# Fitting an antibody Fv to a helix-turn-helix regulator

A protein surface that mixes charged, polar and oily side chains poses a chemical problem: a binder has to cover the nonpolar parts without stranding a charge or hydrogen-bonding group away from water. Here an antibody Fv meets such a site, made of helix and loops, on a helix-turn-helix transcriptional regulator from Mesorhizobium.

Target sequence: MTKVEHLTPHQSREARRLLNWSRVRLAVKSSLGEGTIGDFENGRRIPRSWKLAAMRQALEGAGVVFAVGGPKLSDPPKGEAGTATPDG

Starting Fv: VH: EVKLLESGPGLVAPSESLSITCTISGFSVTDAEISWIRQPPGKGLEWLGVIFIDGNTEFNSLFKSRLSITRDNSKSQVFLEMDSLQTDDTAMYYCAKFHSSPFSSYWGQGTSVTVSS VL: EIVMTQSPKFMSTSIGDRVNITCKATQNVGKRLTWYQQKPGQSPQALIFLATNRVTGVPARFTGSGSGTDFTLTINNVKSEDLADYFCLQFKSDQDTFGSGTKLEIK

In silico complex, binder last:
């Protein structure tokens, strides 16, 4: 299977669902307009490549991994696994 | 695998036109934004223009309409045309898929064009 | 037109050093800037996307910083394979512009 070259509307919607983000939140995090996000996710317009890359970067920076089976949340980074101590 | 390959004439006489073909594989040409860049010998990179996913184009203003970029979806090819070449148009010419999602750009190997009598 | 000016134009450094390469824009480009590396005889390759984000596979010793008009590429712990020309590219407008370039040589 050929790897997806850019973010798709479905991947964007699913990634936002995993993060519990609105389109406005994605727009802010990617420095794009909400209308750009909405038009993209509703299939009305194809944004420029850098905008697709910016949206993907924002989603990945928040912990989304775009795997073959679809977007998933990454494991927490090492050293950020909370403040719980193993003292029992 | 994403690949881009430039094919051009090599040698062009002054005042003649240049035509370079970018042959693409590993993605659909209509799903990509393809840019053209050149690099004169020993010098920096110079952005020439782009064809966007929707087929619209944009060009470096310094080249003032000497340029045309088109594509043929059935052949998976993008074309650069440049008119009225002069010796200072001698350069390596690249096509590239810029600003890729997720995190890279893909460049062809380049094709050398020499403008000489 | 947005002009991108890099400095230094040329830098000679030693393995293990820390190198800073700057790019200055004539207009605010936000974070719409990519850093490229061009090794001798090769096509350029992207290092840093959107000013600060490493492209997959790029070593962590490469970092990008800045926004607006002033951007820096930092190479920590320079290695022999870092011998290359380095370029920034702004893409705020539909007309992209490369920086003037920095040639990095290893002593």
């Amino acid at each position: 299977m050929t790897k997806v070259e850019h973010l798709t509307p479905h991947q964007s919607r699913e990634a936002r669902r995993l993060l519990n983000w609105s389109r406005v939140r994605l727009a802010v995090k990617s420095s794009l307009g909400e209308g750009t996000i909405g038009d993209f996710e509703n299939g009305r317009r194809i944004p420029r490549s850098w905008k697709l890359a910016a949206m993907r970067q924002a989603l990945e920076g928040a912990g989304v991994v775009f795997a073959v089976g679809g977007p998933k949340l990454s494991d927490p980074p090492k050293g950020e696994a909370g403040t719980a101590t193993p003292d029992g | 695998e994403v690949k881009l390959l430039e094919s051009g004439p090599g040698l062009v006489a002054p005042s003649e036109s240049l035509s370079i073909t970018c042959t693409i594989s590993g993605f659909s040409v209509t799903d990509a934004e393809i840019s053209w860049i050149r690099q004169p010998p020993g010098k920096g990179l110079e952005w020439l223009g782009v064809i966007f996913i929707d087929g619209n184009t944009e060009f470096n203003s310094l080249f003032k309409s000497r340029l045309s970029i088109t594509r043929d979806n059935s052949k998976s090819q993008v074309f650069l045309e440049m008119d009225s070449l002069q010796t200072d148009d001698t350069a390596m010419y690249y096509c590239a898929k810029f600003h890729s999602s997720p995190f890279s750009s893909y460049w062809g190997q380049g094709t050398s064009v020499t403008v000489s009598s | 037109e947005i002009v991108m000016t890099q400095s230094p134009k040329f830098m000679s450094t030693s393995i293990g050093d820390r190198v800073n390469i700057t790019c200055k824009a004539t207009q605010n480009v936000g974070k719409r800037l990519t850093w490229y590396q061009q090794k001798p005889g090769q096509s350029p390759q992207a290092l840093i996307f959107l000013a600060t984000n490493r492209v997959t596979g790029v070593p962590a010793r490469f970092t990008g910083s800045g926004s607006g008009t002033d951007f820096t590429l930092t190479i920590n712990n320079v290695k022999s394979e870092d011998l290359a020309d380095y370029f920034c590219l702004q893409f705020k407008s539909d007309q992209d512009t490369f920086g003037s370039g920095t040639k990095l040589e290893i002593k």

All structures and affinity changes here come from computation, and no experiment confirms them. Each candidate is compared with the reference, the best design up to that point. Binder residues are marked VH or VL and numbered sequentially along each chain, without an antibody numbering scheme. Unmarked residues are the target's.

## 1. What does VL Asp96 to Phe do?

This substitution trades a charge in CDR-L3 for an aromatic ring. The starting Fv cannot be placed reliably on the target, so the aspartate's contacts are unknown.

Predicted affinity rises, and the candidate becomes the reference. VL Phe96 has no consistent target contact, so direct binding does not explain the gain.

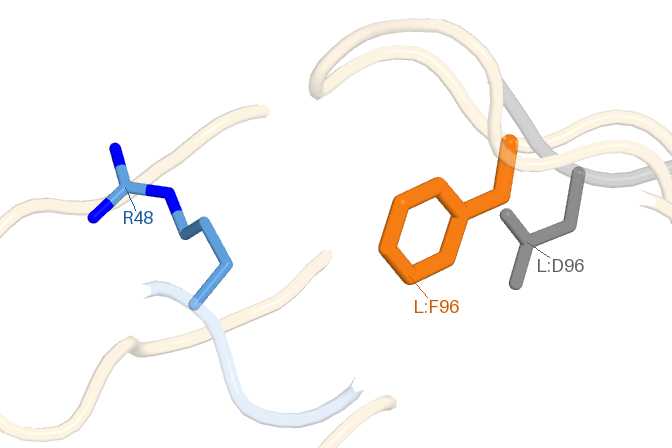
VL Asp96 to Phe near target Arg48, with the old side chain gray, the new one orange and the target blue. In every panel, a dashed line is a polar contact in that particular model; only those that persist from model to model count as bonds in the text.

## 2. How does VL Phe91 to Thr fare?

VL Phe91, in CDR-L3, rests against the target's helical Trp50. Threonine is small and polar.

The candidate scores far below the reference, and no dependable binding geometry emerges. Threonine probably offers too little surface to cover the tryptophan's broad indole ring.

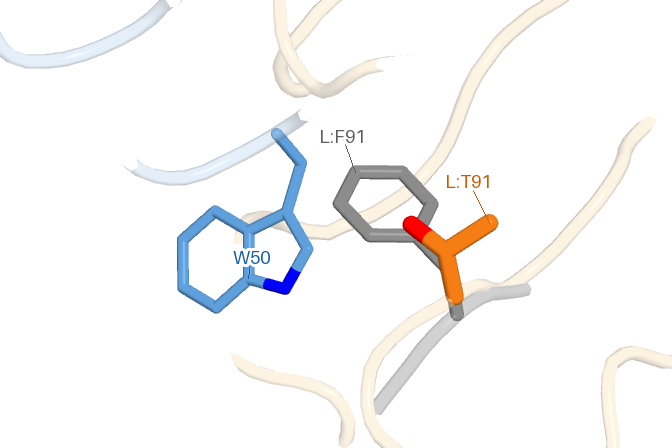
VL Phe91 to Thr beside target Trp50, laid onto the earlier pose.

## 3. What about VL Phe91 to Met?

Methionine keeps the neighbor of Trp50 hydrophobic but replaces its ring with a flexible chain.

Predicted affinity is much lower, and the pose is again uncertain. Oiliness alone seems insufficient; a flat, rigid face may matter.

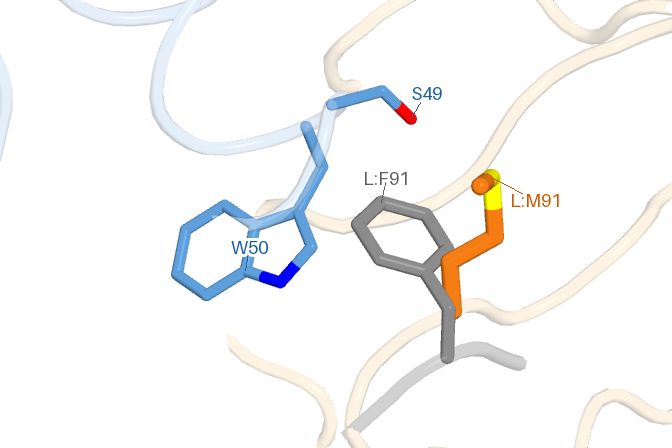
VL Phe91 to Met, with target Ser49 and Trp50.

## 4. What follows from VH His99 to Phe?

VH His99, in CDR-H3, lies against Ser49 and Trp50.

Predicted affinity is higher, and VH Phe99 joins the reference. It touches the same residues, plausibly at a lower cost of leaving water than the polar histidine. Elsewhere, VH Glu33 gains packing on Arg48, while VH Phe103 leaves Ala53 and Gln57.

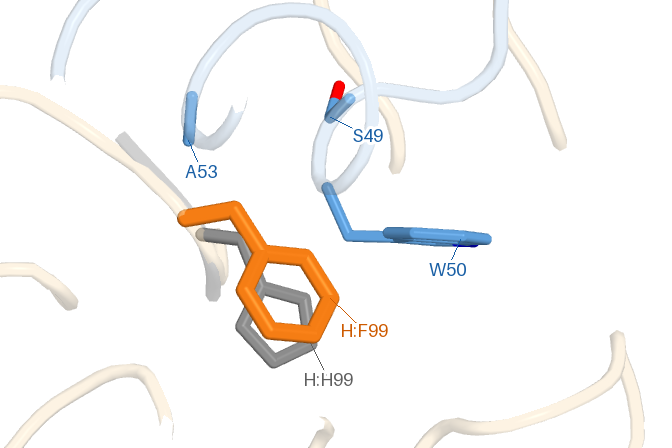
VH His99 to Phe, with target Ser49, Trp50 and Ala53.

## 5. How does VL Phe91 to Trp compare?

This substitution enlarges the aromatic ring that meets target Trp50.

Predicted affinity falls sharply, and the model finds no convincing placement. The larger ring may not fit. With threonine and methionine also unfavorable, the position appears to need both the shape and the size of phenylalanine.

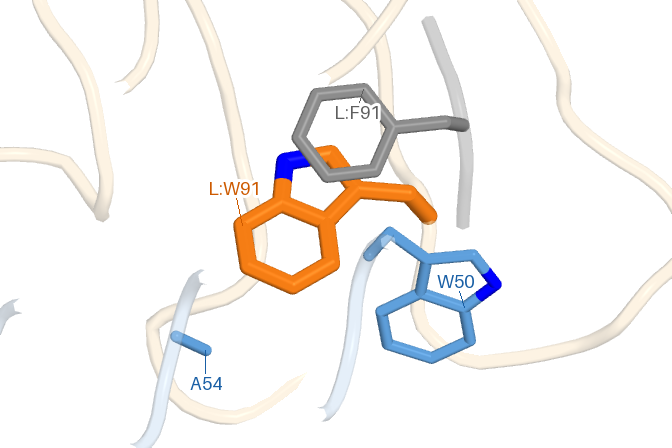
VL Phe91 to Trp, with target Trp50 and Ala54.

## 6. What do VH Glu33 to Trp and VH Asp54 to Tyr do?

Both acids become aromatics. VH Glu33, in CDR-H1, contacts Arg48 and Ser49 and hydrogen-bonds to the serine's side chain and backbone. VH Asp54, in CDR-H2, forms a salt bridge with Arg48.

The pair scores far below the reference and yields no reliable pose. Bulky neutral rings are probably poor stand-ins for carboxylates at this polar patch, though the individual effects are unknown.

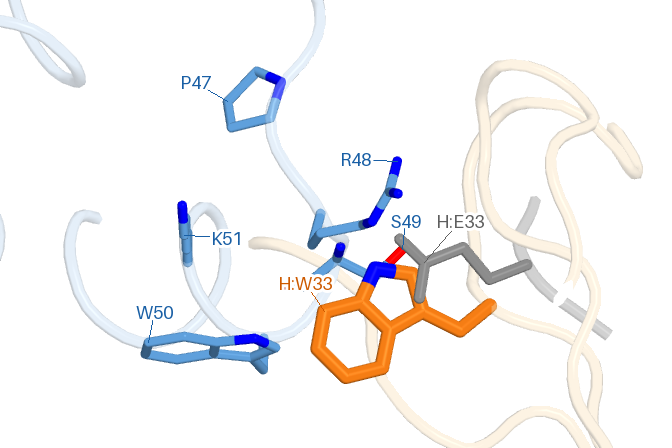
VH Glu33 to Trp beside target Pro47 through Lys51, laid onto the earlier pose.

## 7. What comes of VH Phe52 to Thr with VH Pro102 to Gly?

VH Phe52, in CDR-H2, leans on Arg48. VH Pro102, in CDR-H3, has no persistent target contact.

Predicted affinity rises, and both substitutions are carried forward. VH Thr52 still meets Arg48, and VH Gly102 grazes Gln57. The Fv shifts: VH Val2 and VH Phe27 reach Val4, and VH Glu33 takes over from VH Asp54 in a salt bridge to Arg48. VL Phe49 and VL Leu50 lose Ala53 and Ala54, respectively. Less bulk and a more flexible loop may permit this seating, but neither substitution can be credited alone.

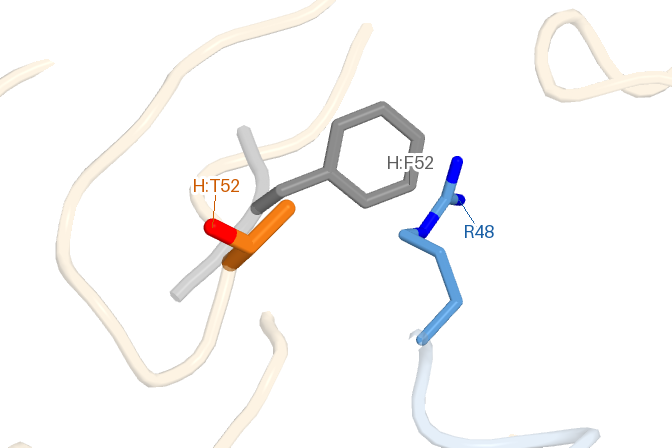
VH Phe52 to Thr beside target Arg48.

## 8. How do VH Ser100 to Glu and VH Ser101 to Glu fare?

In CDR-H3, VH Ser100 brushes Lys3, Val4 and Ala53. VH Ser101 contacts Lys3 and Arg56, and its backbone hydrogen-bonds to that of Lys3.

Predicted affinity is lower. VH Glu100 sits near the like-charged Glu5, and VH Glu101 only skims Arg56. The Fv moves, losing the bond to Lys3 and the packing of VH Val2 and VH Phe27 on Val4. Repulsion may contribute: nearby basic residues do not guarantee a home for an acid.

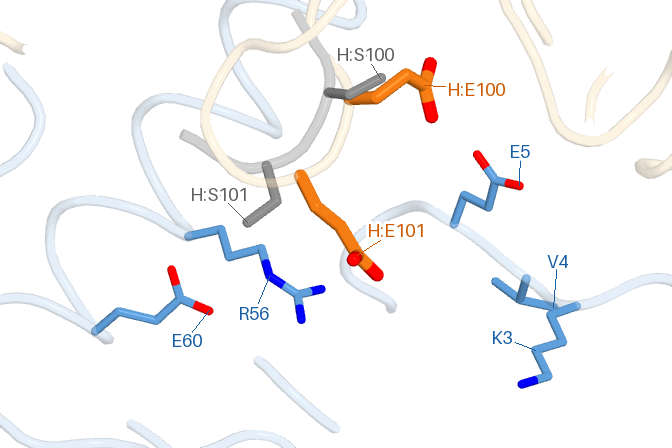
VH Ser100 to Glu and VH Ser101 to Glu, with target Lys3, Val4, Glu5, Arg56 and Glu60.

## 9. What happens with VH Phe98 to Asp and VH Ser101 to Pro?

VH Phe98, in CDR-H3, lightly touches Ser49, while VH Ser101 holds the Lys3 backbone and meets Arg56.

Predicted affinity falls steeply. In a shifted pose, VH Asp98 hydrogen-bonds to His6 and VH Pro101 meets Trp50, but the Lys3 bond and contacts with Val4 disappear. Proline lacks a backbone NH and restricts loop shape, which may matter here, although the aspartate could also be responsible.

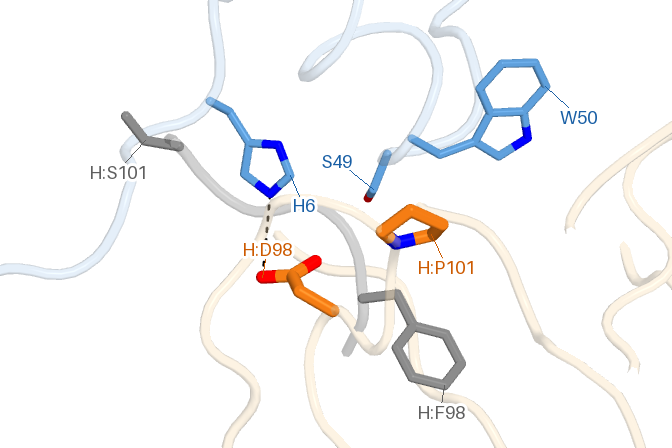
VH Phe98 to Asp and VH Ser101 to Pro, with target His6, Ser49 and Trp50 and the old binder laid onto the new pose.

## 10. What is the effect of VH Phe99 to Leu with VH Gly102 to Ala?

VH Phe99 covers Ser49 and Trp50, and VH Gly102 just reaches Gln57.

The candidate scores well below the reference. VH Leu99 contacts Trp50 and forms a backbone hydrogen bond with it, but leaves Ser49; VH Ala102 has no lasting contact. The Fv moves, gaining salt bridges to Arg48 and Glu5 while losing contacts with Val4. Either the missing ring or a stiffer loop could be the cause.

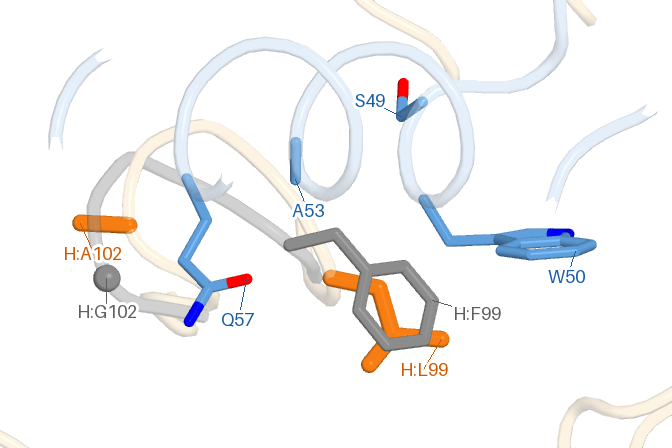
VH Phe99 to Leu and VH Gly102 to Ala, with target Ser49, Trp50, Ala53 and Gln57.

## 11. What do VH Ile53 to Leu and VL Asp94 to Asn do?

VH Ile53, in CDR-H2, nestles against His6 and Ile46. VL Asp94, in CDR-L3, forms a salt bridge with Arg48.

Predicted affinity is far lower. VH Leu53 keeps both neighbors, whereas VL Asn94 offers Arg48 only a neutral hydrogen bond. The pose changes, giving up contacts with Val4. The lost charge pairing is a plausible cause, though it is not tested alone.

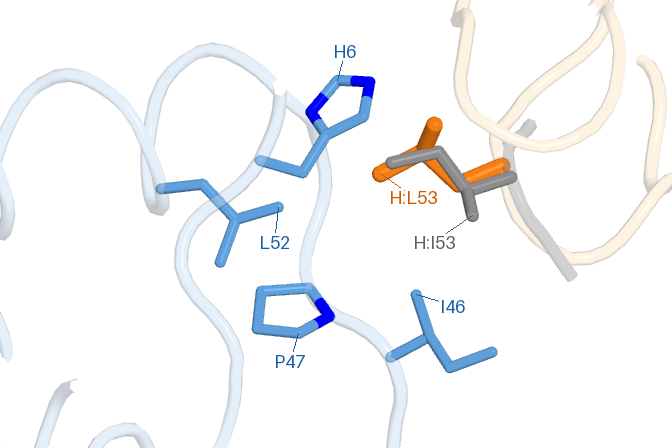
VH Ile53 to Leu, with target His6, Ile46, Pro47 and Leu52.

## 12. How does VH Ile53 to Leu fare with VH Phe99 to Tyr?

The isoleucine against His6 and Ile46 changes its branching, and the ring against Ser49 and Trp50 gains a hydroxyl.

Again predicted affinity drops a long way. VH Tyr99 retains both partners, but VH Leu53 loses His6, and the shifted Fv gives up contacts with Val4. The hydroxyl may be hard to accommodate, although the leucine is common to this candidate and the previous one.

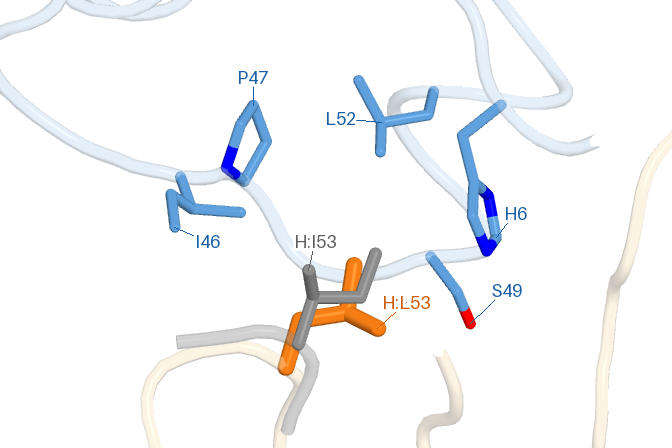
VH Ile53 to Leu, with target His6, Ile46, Pro47, Ser49 and Leu52.

## 13. What follows from VH Phe27 to His and VH Glu33 to Tyr?

Both sit in CDR-H1. VH Phe27 rests on Val4, while VH Glu33 pairs with Arg48 and hydrogen-bonds to Ser49.

This candidate scores far below the reference, with no trustworthy pose. Histidine is a more polar partner for valine, and tyrosine cannot form the salt bridge, so either could hurt.

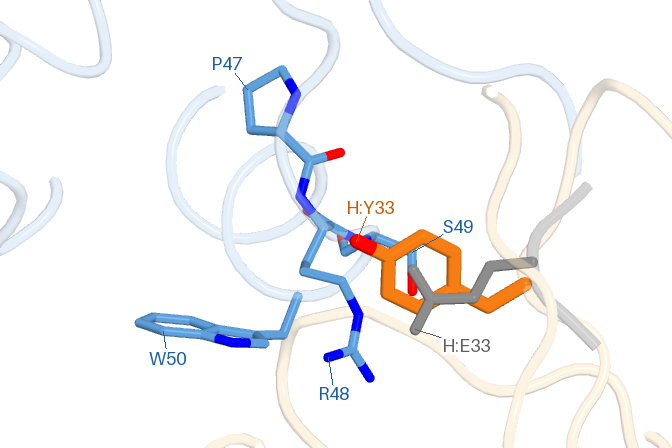
VH Glu33 to Tyr beside target Pro47 through Trp50, laid onto the earlier pose.

## 14. What about VH Glu33 to Asn with VH Asp54 to Ile?

VH Glu33 engages Arg48 and Ser49, whereas VH Asp54 now only brushes Ile46.

Predicted affinity is much lower, and the placement is unresolved. Asparagine can hydrogen-bond but is shorter and uncharged. Every replacement of VH Glu33 so far accompanies a large predicted loss, suggesting that its charge and reach matter, though each comes with another substitution.

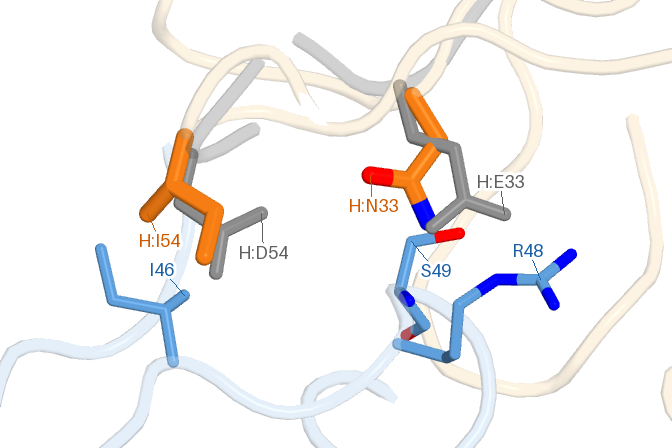
VH Glu33 to Asn and VH Asp54 to Ile near target Ile46, Arg48 and Ser49, laid onto the earlier pose.

## 15. What does VH Ile53 to Thr do?

Threonine keeps the branched shape of the side chain against His6 and Ile46 but is smaller and polar.

Predicted affinity falls. VH Thr53 loses His6 and scarcely reaches Ile46, and contacts with Val4 go as the Fv shifts. This lone substitution suggests that the spot needs more hydrophobic bulk.

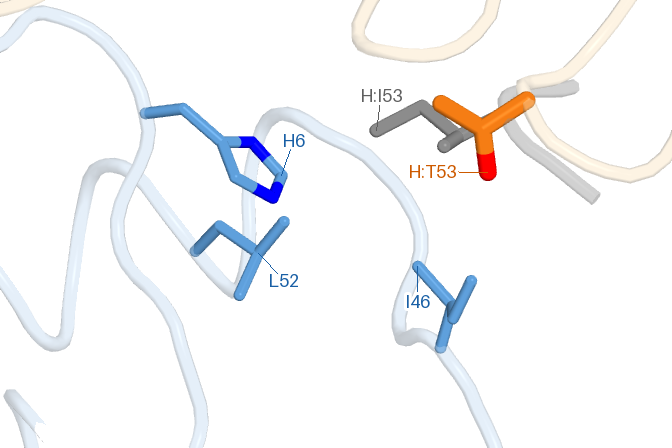
VH Ile53 to Thr, with target His6, Ile46 and Leu52.

## 16. How do VH Phe99 to Gly and VL Arg32 to Tyr compare?

VH Phe99 and VL Arg32, in CDR-L1, both lie against Trp50, and the phenylalanine also touches Ser49.

The pair scores below the reference. VH Gly99 hydrogen-bonds to Trp50 through its backbone, while VL Tyr32 turns to Ser31 and Ala54 and bonds to the Ser30 backbone. VH Phe98 moves onto Trp50, and contacts with Val4 are lost. The rearrangement apparently fails to make up for the original packing.

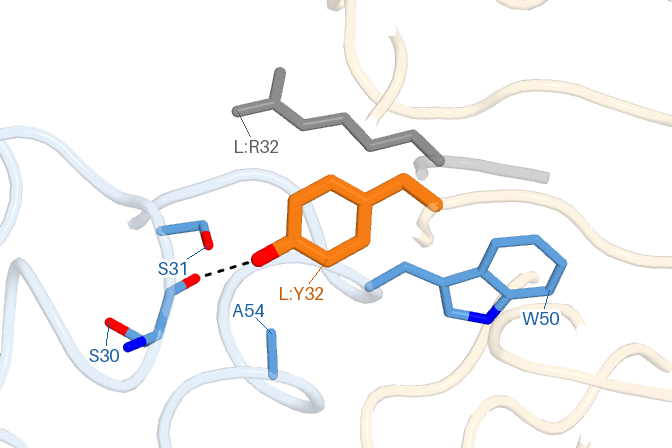
VL Arg32 to Tyr, with target Ser30, Ser31, Trp50 and Ala54.

## 17. What happens with VL Phe96 to Asp?

This returns the starting residue to a position that now touches Arg48 only lightly.

Predicted affinity is lower, in agreement with the first candidate. VL Asp96 likewise only grazes Arg48 and forms no salt bridge. Hydrogen bonds vanish elsewhere, from VH Glu33 to the Ser49 side chain, VH Lys97 to Val4 and VH Ser101 to Lys3. The phenylalanine may therefore act indirectly, by supporting the neighboring loops.

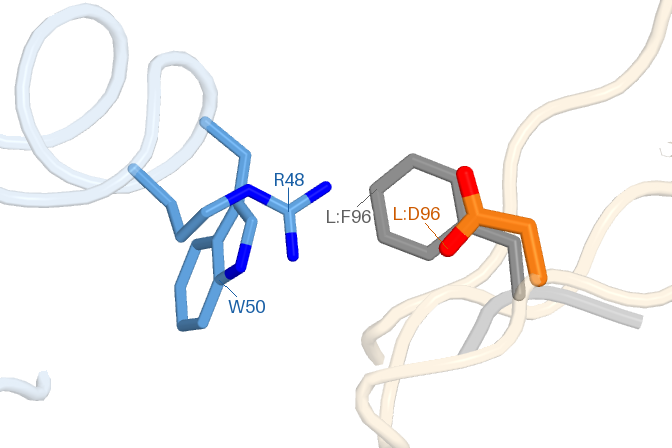
VL Phe96 to Asp, with target Arg48 and Trp50.

## 18. What comes of VH Ile53 to Leu with VH Phe98 to Leu?

VH Ile53 sits against His6 and Ile46, and VH Phe98 makes glancing contact with Ser49.

Predicted affinity rises, and both substitutions enter the reference. VH Leu53 keeps its neighbors and adds Ser49, while VH Leu98 has no regular target contact. VH Lys97 trades its hydrogen bond to the Val4 backbone for one to His6. The gain belongs to the pair, but it suggests that the earlier losses with VH Leu53 depend on the accompanying substitutions.

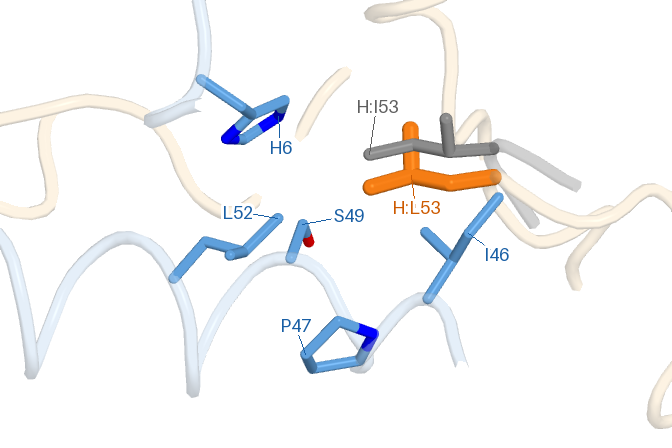
VH Ile53 to Leu, with target His6, Ile46, Pro47, Ser49 and Leu52.

## The best design and what this target wants

Candidate 18 is the best overall, with a confidently modelled interface and predicted affinity far above the start. It carries VH Thr52, VH Leu53, VH Leu98, VH Phe99, VH Gly102 and VL Phe96.

Final Fv: VH: EVKLLESGPGLVAPSESLSITCTISGFSVTDAEISWIRQPPGKGLEWLGVITLDGNTEFNSLFKSRLSITRDNSKSQVFLEMDSLQTDDTAMYYCAKLFSSGFSSYWGQGTSVTVSS VL: EIVMTQSPKFMSTSIGDRVNITCKATQNVGKRLTWYQQKPGQSPQALIFLATNRVTGVPARFTGSGSGTDFTLTINNVKSEDLADYFCLQFKSDQFTFGSGTKLEIK

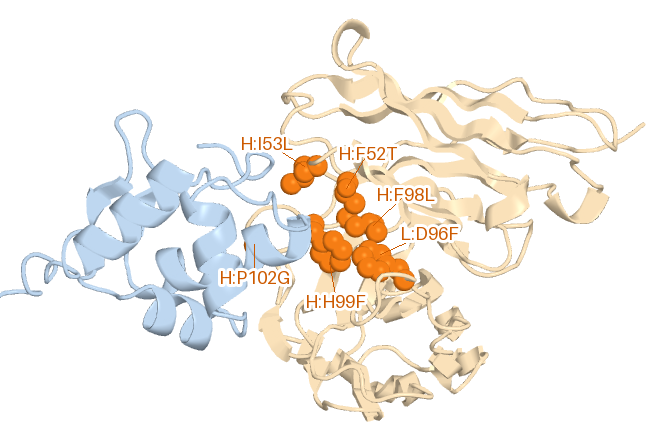
The whole final complex, with the target pale blue, the binder pale orange and side chains that differ from the start as orange spheres.

Around Trp50, the predictions favor phenylalanine at VL 91 and VH 99, with VH Phe103 and VL Arg32 completing the packing. At Arg48 they favor acids, VH Glu33 and VL Asp94, the glutamate also hydrogen-bonding to Ser49. That evidence comes from paired substitutions and is less direct.

Against His6 and Ile46, they favor a sizeable aliphatic side chain at VH 53. The target's N-terminal loop is held by VH Val2, VH Phe27, VH Lys97 and VH Tyr106 around Val4, and by VH Ser101 at Lys3; many lower-scoring candidates loosen this hold. Phenylalanine is preferred at VL 96 despite little direct contact.

The predictions argue against resizing the VL 91 ring, removing the charges that pair with Arg48, placing a small polar residue at VH 53, or putting acids at VH 100 and VH 101 together, near Glu5.